# Binding the strands and helices of a HicB antitoxin

This site posed a mixed chemical problem: a binder had to cover aromatic and aliphatic side chains on strands and helices while accommodating the acidic residues among them. The target was a bacterial HicB family antitoxin from a type II toxin-antitoxin system, and the design was a 63-residue minibinder. All structures and binding effects were computed, not measured.

Target sequence: MSSLHLTADLGFKNEKYHVGLSLVEFEEDNVTIIYSPALDLSGYGYTQSEAKQSFWEALHEFFRYTNNKKTLDKVLKELGWDIKGSKKKPKFNPPKDSDLVSINPLYNEIVNNKSYKVSREDVEFAY

Starting binder: MPKPSPRNKLMRQLLEFIQRIIEDGDANEEVAEFFLEQLEEFSEFVGDEDLEERVRDFMREFF

Predicted complex (target, then binder):
Amino acid sequence: MSSLHLTADLGFKNEKYHVGLSLVEFEEDNVTIIYSPALDLSGYGYTQSEAKQSFWEALHEFFRYTNNKKTLDKVLKELGWDIKGSKKKPKFNPPKDSDLVSINPLYNEIVNNKSYKVSREDVEFAY
Amino acid sequence: MPKPSPRNKLMRQLLEFIQRIIEDGDANEEVAEFFLEQLEEFSEFVGDEDLEERVRDFMREFF
């Protein structure tokens, strides 16, 4: 499976990291939404393919922006991630899905009120 | 008043995310345009006049 590659063309010195994230897909009035509860981030389209592309653009911009601001670790901690290890080689642990349903009101609303699908994605990012 | 749908909440969250990046002066302009145009199209499609106006107002300021 090909990973999202957010830094390949920029020649960065940063290390690459991989996390498995659940993506939630649902439809509302003929708009398809792809949502990441762990990142509180979404994409939209009239089709699944379009929504995925929109989500990938949002994902790329999230990591680009938070790395430029040097805030990725702070933002992830605020989203409930656990970051361990050394400053040079951190270990990024996303929240469990069960914890996210309890603490994320929007995710809770989706799973209780919408017909949805869940997929697992390997997300690669630079840090 | 009825609760806004999750779709509409997420669309507003995306707008706020893009606004923050632009206001910080750190926008990838091509990507920002993509999202603003997408939000304008979808807000019109779903009939969310408040969001449509907010997107158009912000696009006028940005571009």

Each trial was compared with the parent sequence, the best design up to that point. Swaps were always in the binder, and three-letter residue names refer to the target unless marked as the binder's.

## Phenylalanine 35 to methionine, glutamine 38 to asparagine, phenylalanine 45 to methionine

With these swaps introduced, predicted affinity fell sharply. In the parent's second helix, phenylalanine 35 had rested on Glu57 and Ala58, glutamine 38 had hydrogen-bonded to Ser54 and the Tyr44 backbone, and phenylalanine 45 had covered Asn30, Val31 and Tyr46. The variant could not be placed reliably, so losing the rings and shortening the amide were only plausible causes.

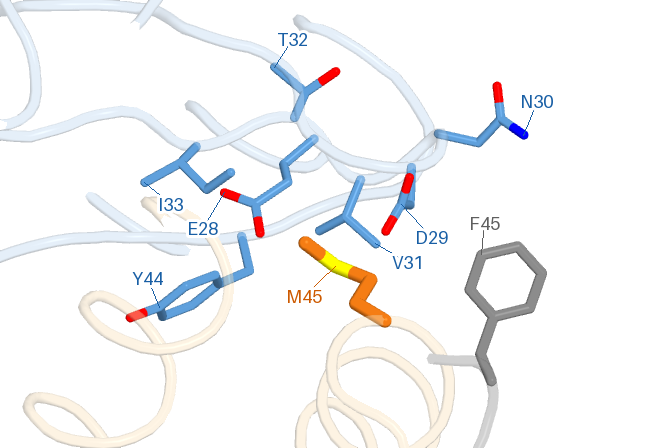
Phenylalanine 45 to methionine, laid onto the parent's pose near Asn30 and Val31, with the old side chain gray, the new one orange and target residues blue. The close-ups each come from a single predicted structure, whose polar contacts are dashed; a bond that most other predictions lack is treated as absent in the text.

## Arginine 7 to serine, leucine 10 to phenylalanine, glutamine 13 to glutamate, phenylalanine 42 to leucine

This variant lost much of its predicted affinity, and its pose was uncertain. Arginine 7 had formed salt bridges with Glu28 and Asp29, leucine 10 had nestled among Phe26, Tyr35, Tyr44 and Leu106, and phenylalanine 42 had covered Val31 and Tyr44 through Tyr46. Glutamine 13 had grazed Asp40, where glutamate might be repelled. No swap could be blamed individually.

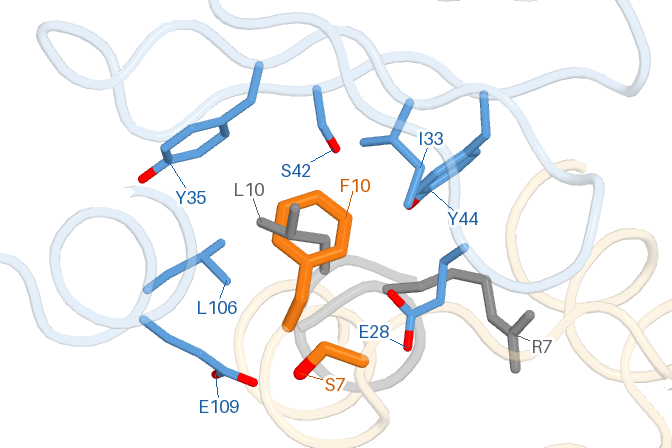
Leucine 10 to phenylalanine and arginine 7 to serine, with Glu28, Tyr35, Tyr44 and Leu106.

## Arginine 20 to serine

Compared with the parent sequence, this binder showed essentially no change in predicted affinity. Either side chain, on the first helix, only brushed Tyr65, suggesting a peripheral position. The swap was not kept.

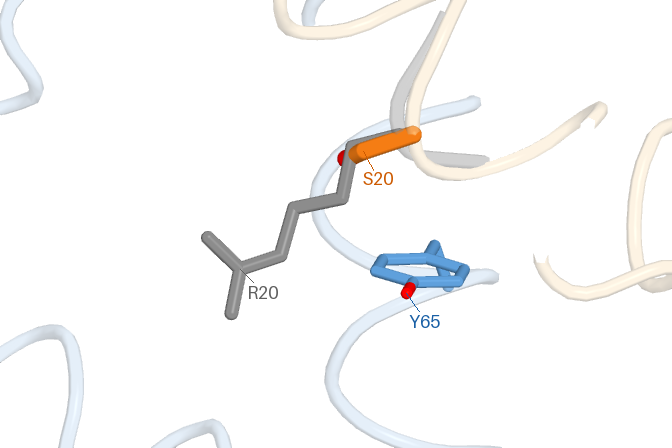
Arginine 20 to serine beside Tyr65.

## Arginine 7 to tyrosine

This swap left the binder's modelled hold looser, with no dependable pose. Arginine, early in the first helix, had combined salt bridges with packing on Val31 and Ile33. Tyrosine lacked the charge, and its rigid ring may have fitted these strands poorly.

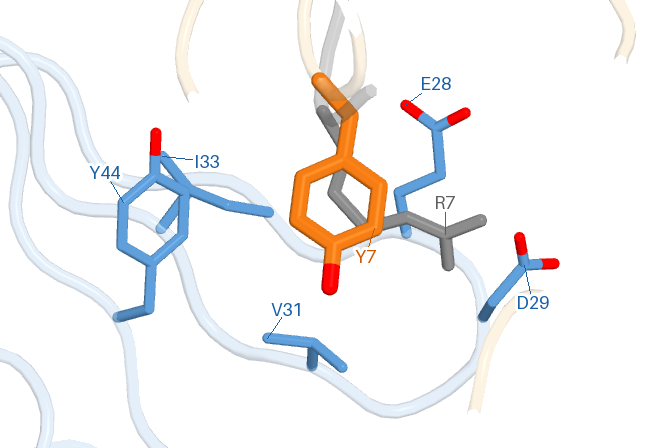
Arginine 7 to tyrosine near Glu28, Asp29, Val31 and Ile33.

## Arginine 7 to leucine, glutamine 13 to arginine, isoleucine 21 to lysine, glutamate 33 to lysine

With these swaps in place, computed affinity fell. Leucine 7 gave up the salt bridges but reached Tyr44. Arginine 13 paired with Asp40, lysine 21 paired with Glu61 where isoleucine had packed, and position 33 stayed clear of the target. New charge pairs did not guarantee a gain, and the cause of the loss remained unresolved.

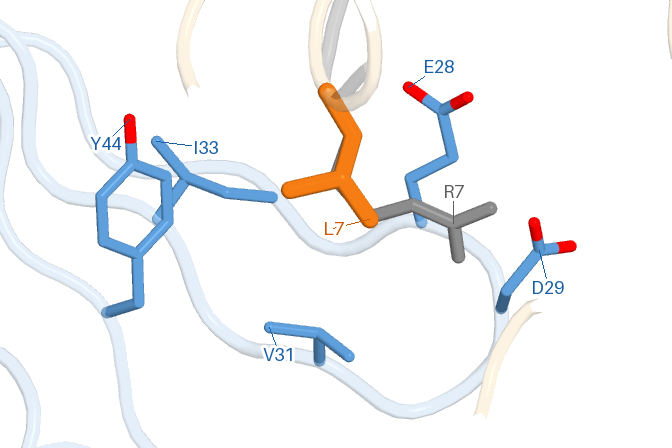
Arginine 7 to leucine among Glu28, Val31, Ile33 and Tyr44.

## Phenylalanine 35 to alanine

The alanine variant lost predicted affinity. Its methyl group no longer reached Glu57 and Ala58 on the target's helix, and the binder's Gln38 lost its bond to the Tyr44 backbone. The ring probably both filled space and steadied its neighbours.

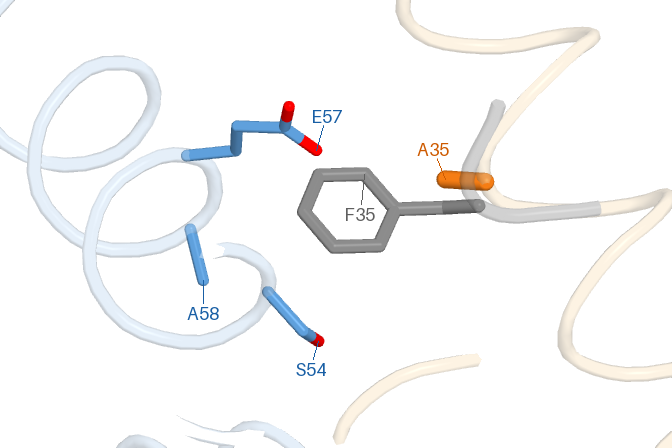
Phenylalanine 35 to alanine opposite Ser54, Glu57 and Ala58.

## Leucine 10 to glutamate, aspartate 26 to histidine, phenylalanine 45 to valine

Against the parent sequence, this binder showed a large loss of predicted affinity and no trustworthy pose. Glutamate put charge into leucine's hydrophobic seat, histidine removed the loop carboxylate that had paired with Arg64, and valine offered less surface to Tyr46. Any of them could have contributed.

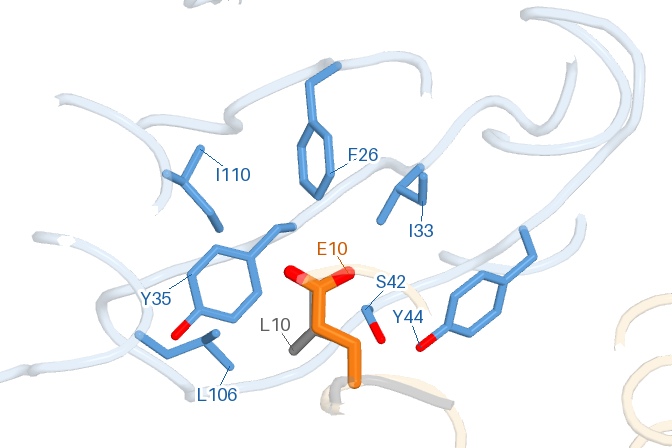
Leucine 10 to glutamate, laid onto the parent's pose among Phe26, Tyr35, Tyr44 and Leu106.

## Phenylalanine 34 to tyrosine

This swap tightened the binder's predicted hold and was carried forward. Both rings lay against Ser54 and Glu57 from the second helix, while the binder's Pro6 now also met Leu106. A hydroxyl may have suited this polar patch, but no new hydrogen bond explained the gain.

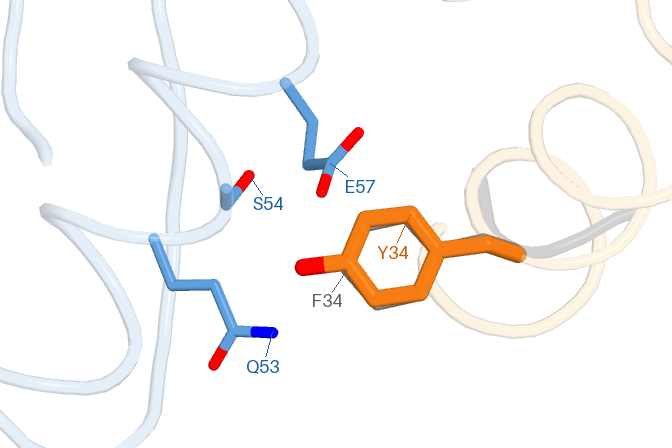
Phenylalanine 34 to tyrosine beside Gln53, Ser54 and Glu57.

## Proline 6 to glycine

With glycine introduced, modelled affinity dropped steeply. Proline, at the start of the first helix, had fitted against Phe26, Leu106, Glu109, Ile110 and Lys114. Glycine gave up that packing, and the backbone bond between the binder's Arg7 and Glu28 disappeared. Proline likely supplied both shape and rigidity.

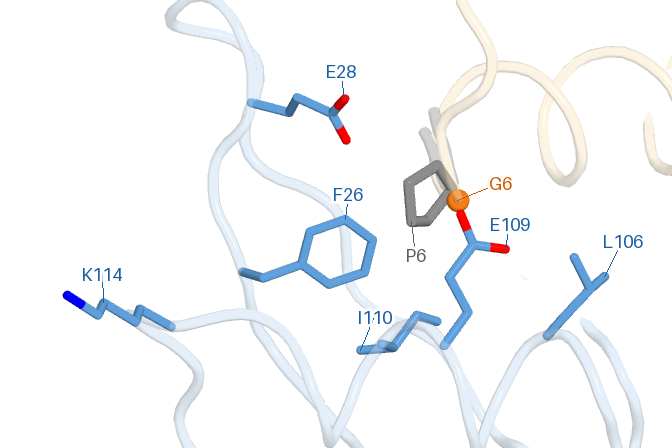
Proline 6 to glycine near Phe26, Leu106, Glu109 and Ile110.

## Glutamine 13 to arginine

The arginine variant roughly kept its predicted affinity and was not adopted. It packed on Leu106 and formed a salt bridge with Asp40, both of which glutamine had only skimmed. The cost of stripping water from the charges may have offset their attraction.

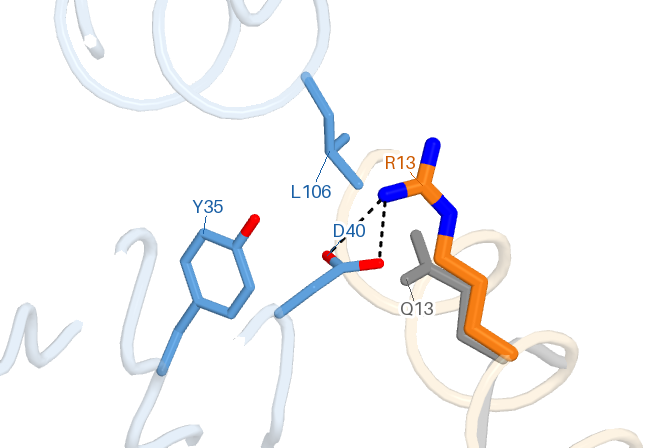
Glutamine 13 to arginine near Asp40 and Leu106.

## Leucine 14 to proline, isoleucine 21 to threonine, phenylalanine 42 to tryptophan, phenylalanine 45 to tryptophan

Relative to the parent sequence, this binder showed a severe loss of predicted affinity, and its placement was doubtful. Leucine 14 had touched Tyr44, and isoleucine 21 had touched Tyr65. Proline may have broken the first helix midway, or the tryptophans may have crowded Val31 and Tyr46.

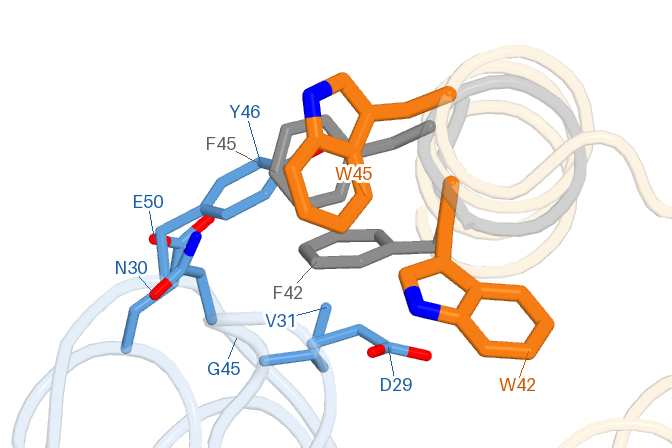
Phenylalanines 42 and 45 to tryptophan around Val31, Gly45 and Tyr46.

## Methionine 1 to asparagine, glutamine 13 to arginine, isoleucine 21 to proline

These swaps left the computed hold tighter, and all were carried forward. Position 1 made no lasting contact, arginine again paired with Asp40, and proline, late in the first helix, packed on Tyr65 as isoleucine had. Arginine alone had been neutral, so the gain presumably involved the other swaps, though the contacts did not show how.

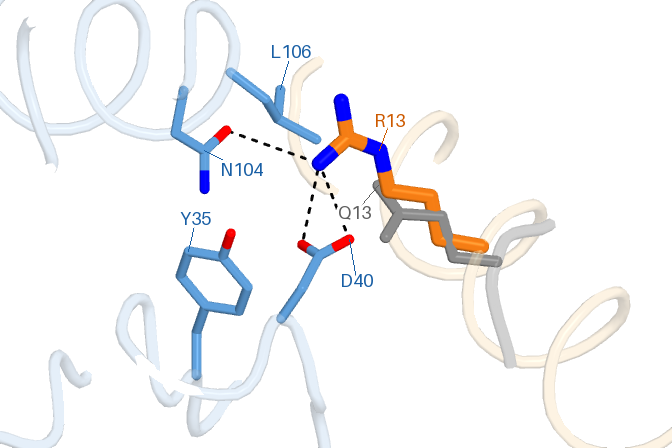
Glutamine 13 to arginine with Tyr35, Asp40 and Leu106.

## Arginine 7 to leucine, leucine 14 to threonine, asparagine 28 to aspartate, phenylalanine 45 to histidine

With this set introduced, predicted affinity rose, and the variant became the parent sequence. Leucine 7 traded salt bridges for packing on Tyr44, and threonine 14 added a hydrogen bond to that residue. Histidine 45 left Asn30 and Val31, stayed on Tyr46 and bonded to the Asp29 backbone. Aspartate 28 sat near the like-charged Glu61, a possible cost. Closer engagement of Tyr44 may have helped, but leucine 7 had also appeared in a losing set, and no swap was isolated.

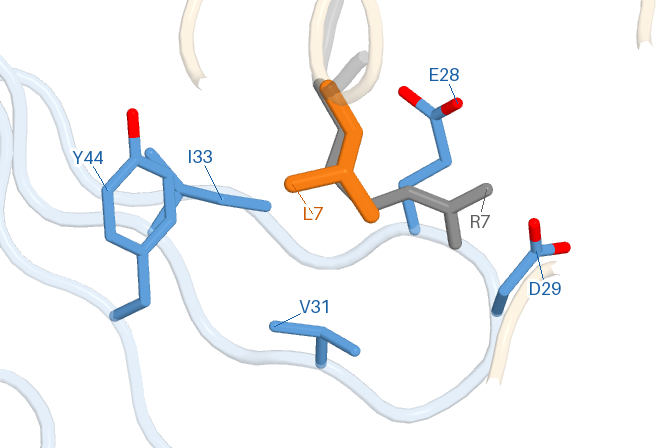
Arginine 7 to leucine beside Glu28, Val31, Ile33 and Tyr44.

## Lysine 9 to histidine, alanine 27 to tryptophan, glutamine 38 to tyrosine, phenylalanine 42 to histidine

This variant suffered a large drop in predicted affinity. Position 9 lost its salt bridge to Glu109, tyrosine 38 kept the Tyr44 backbone bond but not the bond to Ser54, and histidine 42 lost touch with Gly45. Tryptophan 27 merely grazed Arg64. The damage may have been cumulative.

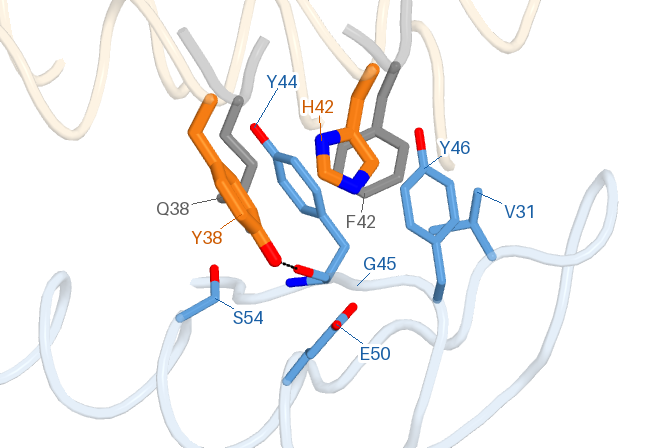
Phenylalanine 42 to histidine and glutamine 38 to tyrosine near Tyr44, Gly45, Tyr46 and Ser54.

## Serine 5 to threonine

Compared with the parent sequence, the threonine binder showed no real change in modelled affinity. Either hydroxyl bonded to Glu28 from the loop before the first helix, and the added methyl's packing apparently mattered little. Serine stayed.

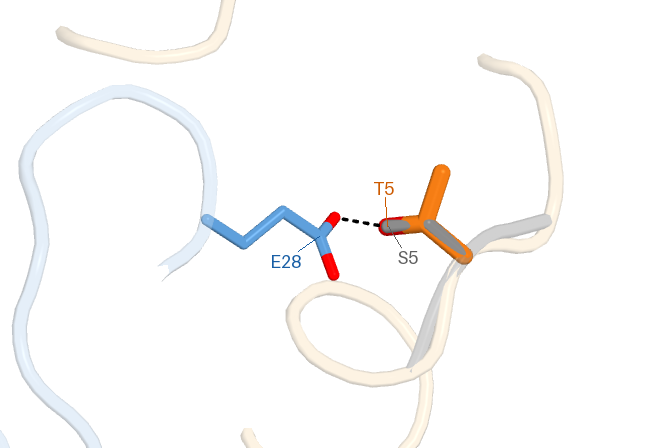
Serine 5 to threonine beside Glu28.

## Leucine 7 to tryptophan, leucine 10 to aspartate, proline 21 to phenylalanine, phenylalanine 35 to glutamine

These swaps left the predicted hold far looser. Position 7 lost its backbone bond to Glu28, and glutamine 35 scarcely reached Ala58. Aspartate 10 bonded to Ser42 and Tyr44 but abandoned Phe26 and Tyr35 and lay near the like-charged Asp40. Phenylalanine 21 added packing on Glu61. Lost hydrophobic contact was a likely, though unisolated, cause.

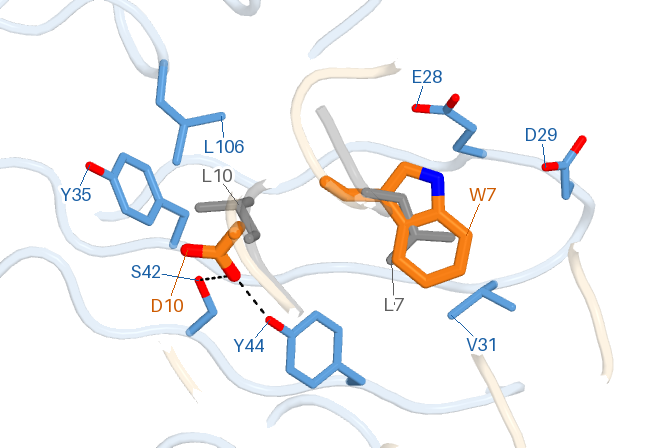
Leucine 10 to aspartate and leucine 7 to tryptophan near Glu28, Tyr35, Ser42 and Tyr44.

## Valine 31 to isoleucine

With isoleucine introduced, computed affinity held about steady. This second-helix position stayed on Glu61 and now also reached His60, suggesting room for extra bulk but little reward. Valine was retained.

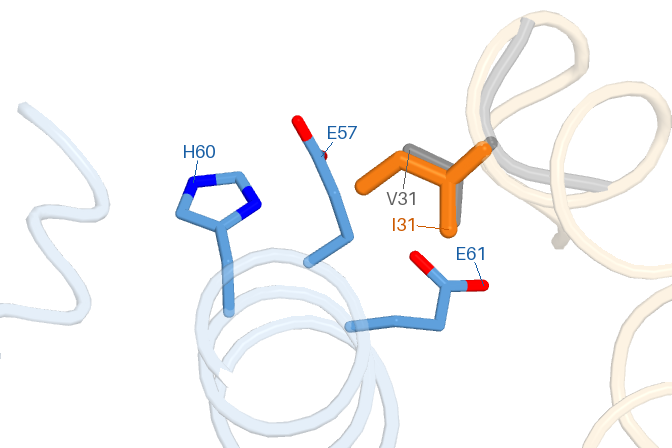
Valine 31 to isoleucine near His60 and Glu61.

## Methionine 11 to tyrosine, valine 31 to histidine, phenylalanine 35 to methionine

This variant lost a great deal of predicted affinity. Position 11 lost its backbone bond to Tyr44, and methionine 35 kept Ala58 but not Glu57. Histidine 31 gained a bond to the Glu57 backbone. The binder's Pro6 slipped off Phe26 and its Leu7 lost the bond to Glu28, hinting that the first helix had shifted.

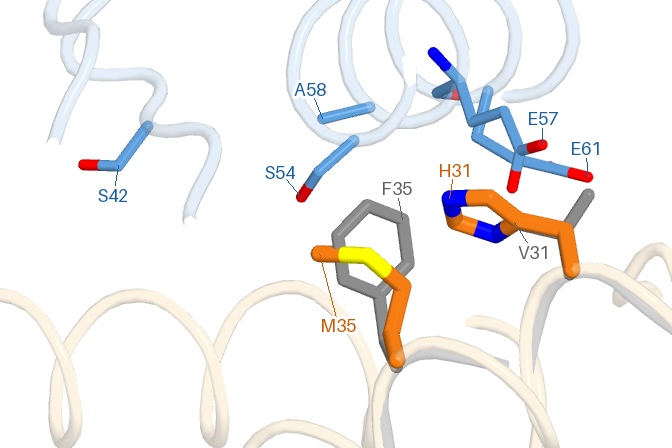
Valine 31 to histidine and phenylalanine 35 to methionine along Glu57, Ala58 and Glu61.

## The resulting design and what the target wants

The best design had a confidently modelled interface and was predicted to bind far better than the start. It carried asparagine 1, leucine 7, arginine 13, threonine 14, proline 21, aspartate 28, tyrosine 34 and histidine 45.

Final binder: NPKPSPLNKLMRRTLEFIQRPIEDGDADEEVAEYFLEQLEEFSEHVGDEDLEERVRDFMREFF

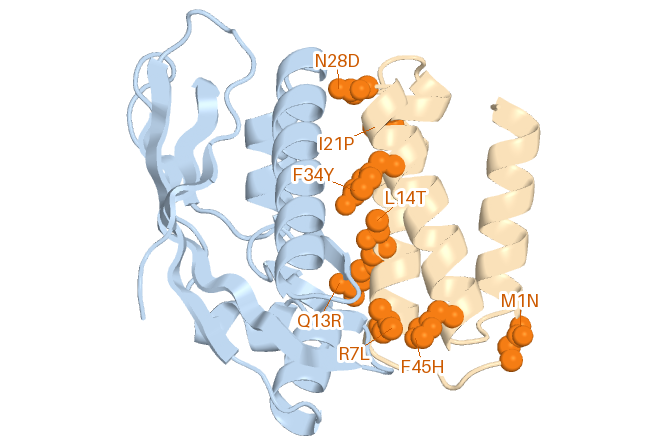
The final complex, with the target pale blue, the binder pale orange and side chains that differ from the start as orange spheres.

The predictions favored two helices gathered around the target's Tyr44. Single swaps gave the firmest guidance: proline at binder position 6 against Phe26 and Ile110, phenylalanine at 35 over Glu57 and Ala58, and tyrosine at 34 beside Ser54. Position 7 accommodated arginine or, alongside other swaps, leucine.

Evidence from combined swaps, necessarily weaker, favored keeping the binder's Leu10 in its hydrophobic seat, Met11 and Thr14 on Tyr44, Gln38 bonded to Ser54 and the Tyr44 backbone, and Phe42 and His45 on Tyr46. The binder's Lys9 and Asp26 supplied charge partners for Glu109 and Arg64.

The predictions argued against glycine at 6, tyrosine at 7 and alanine at 35, and more tentatively against acids at 10. A salt bridge at 13 or an extra methyl at 5 or 31 brought no clear predicted benefit alone, so preserving the central packing appeared more valuable than adding contacts at the rim.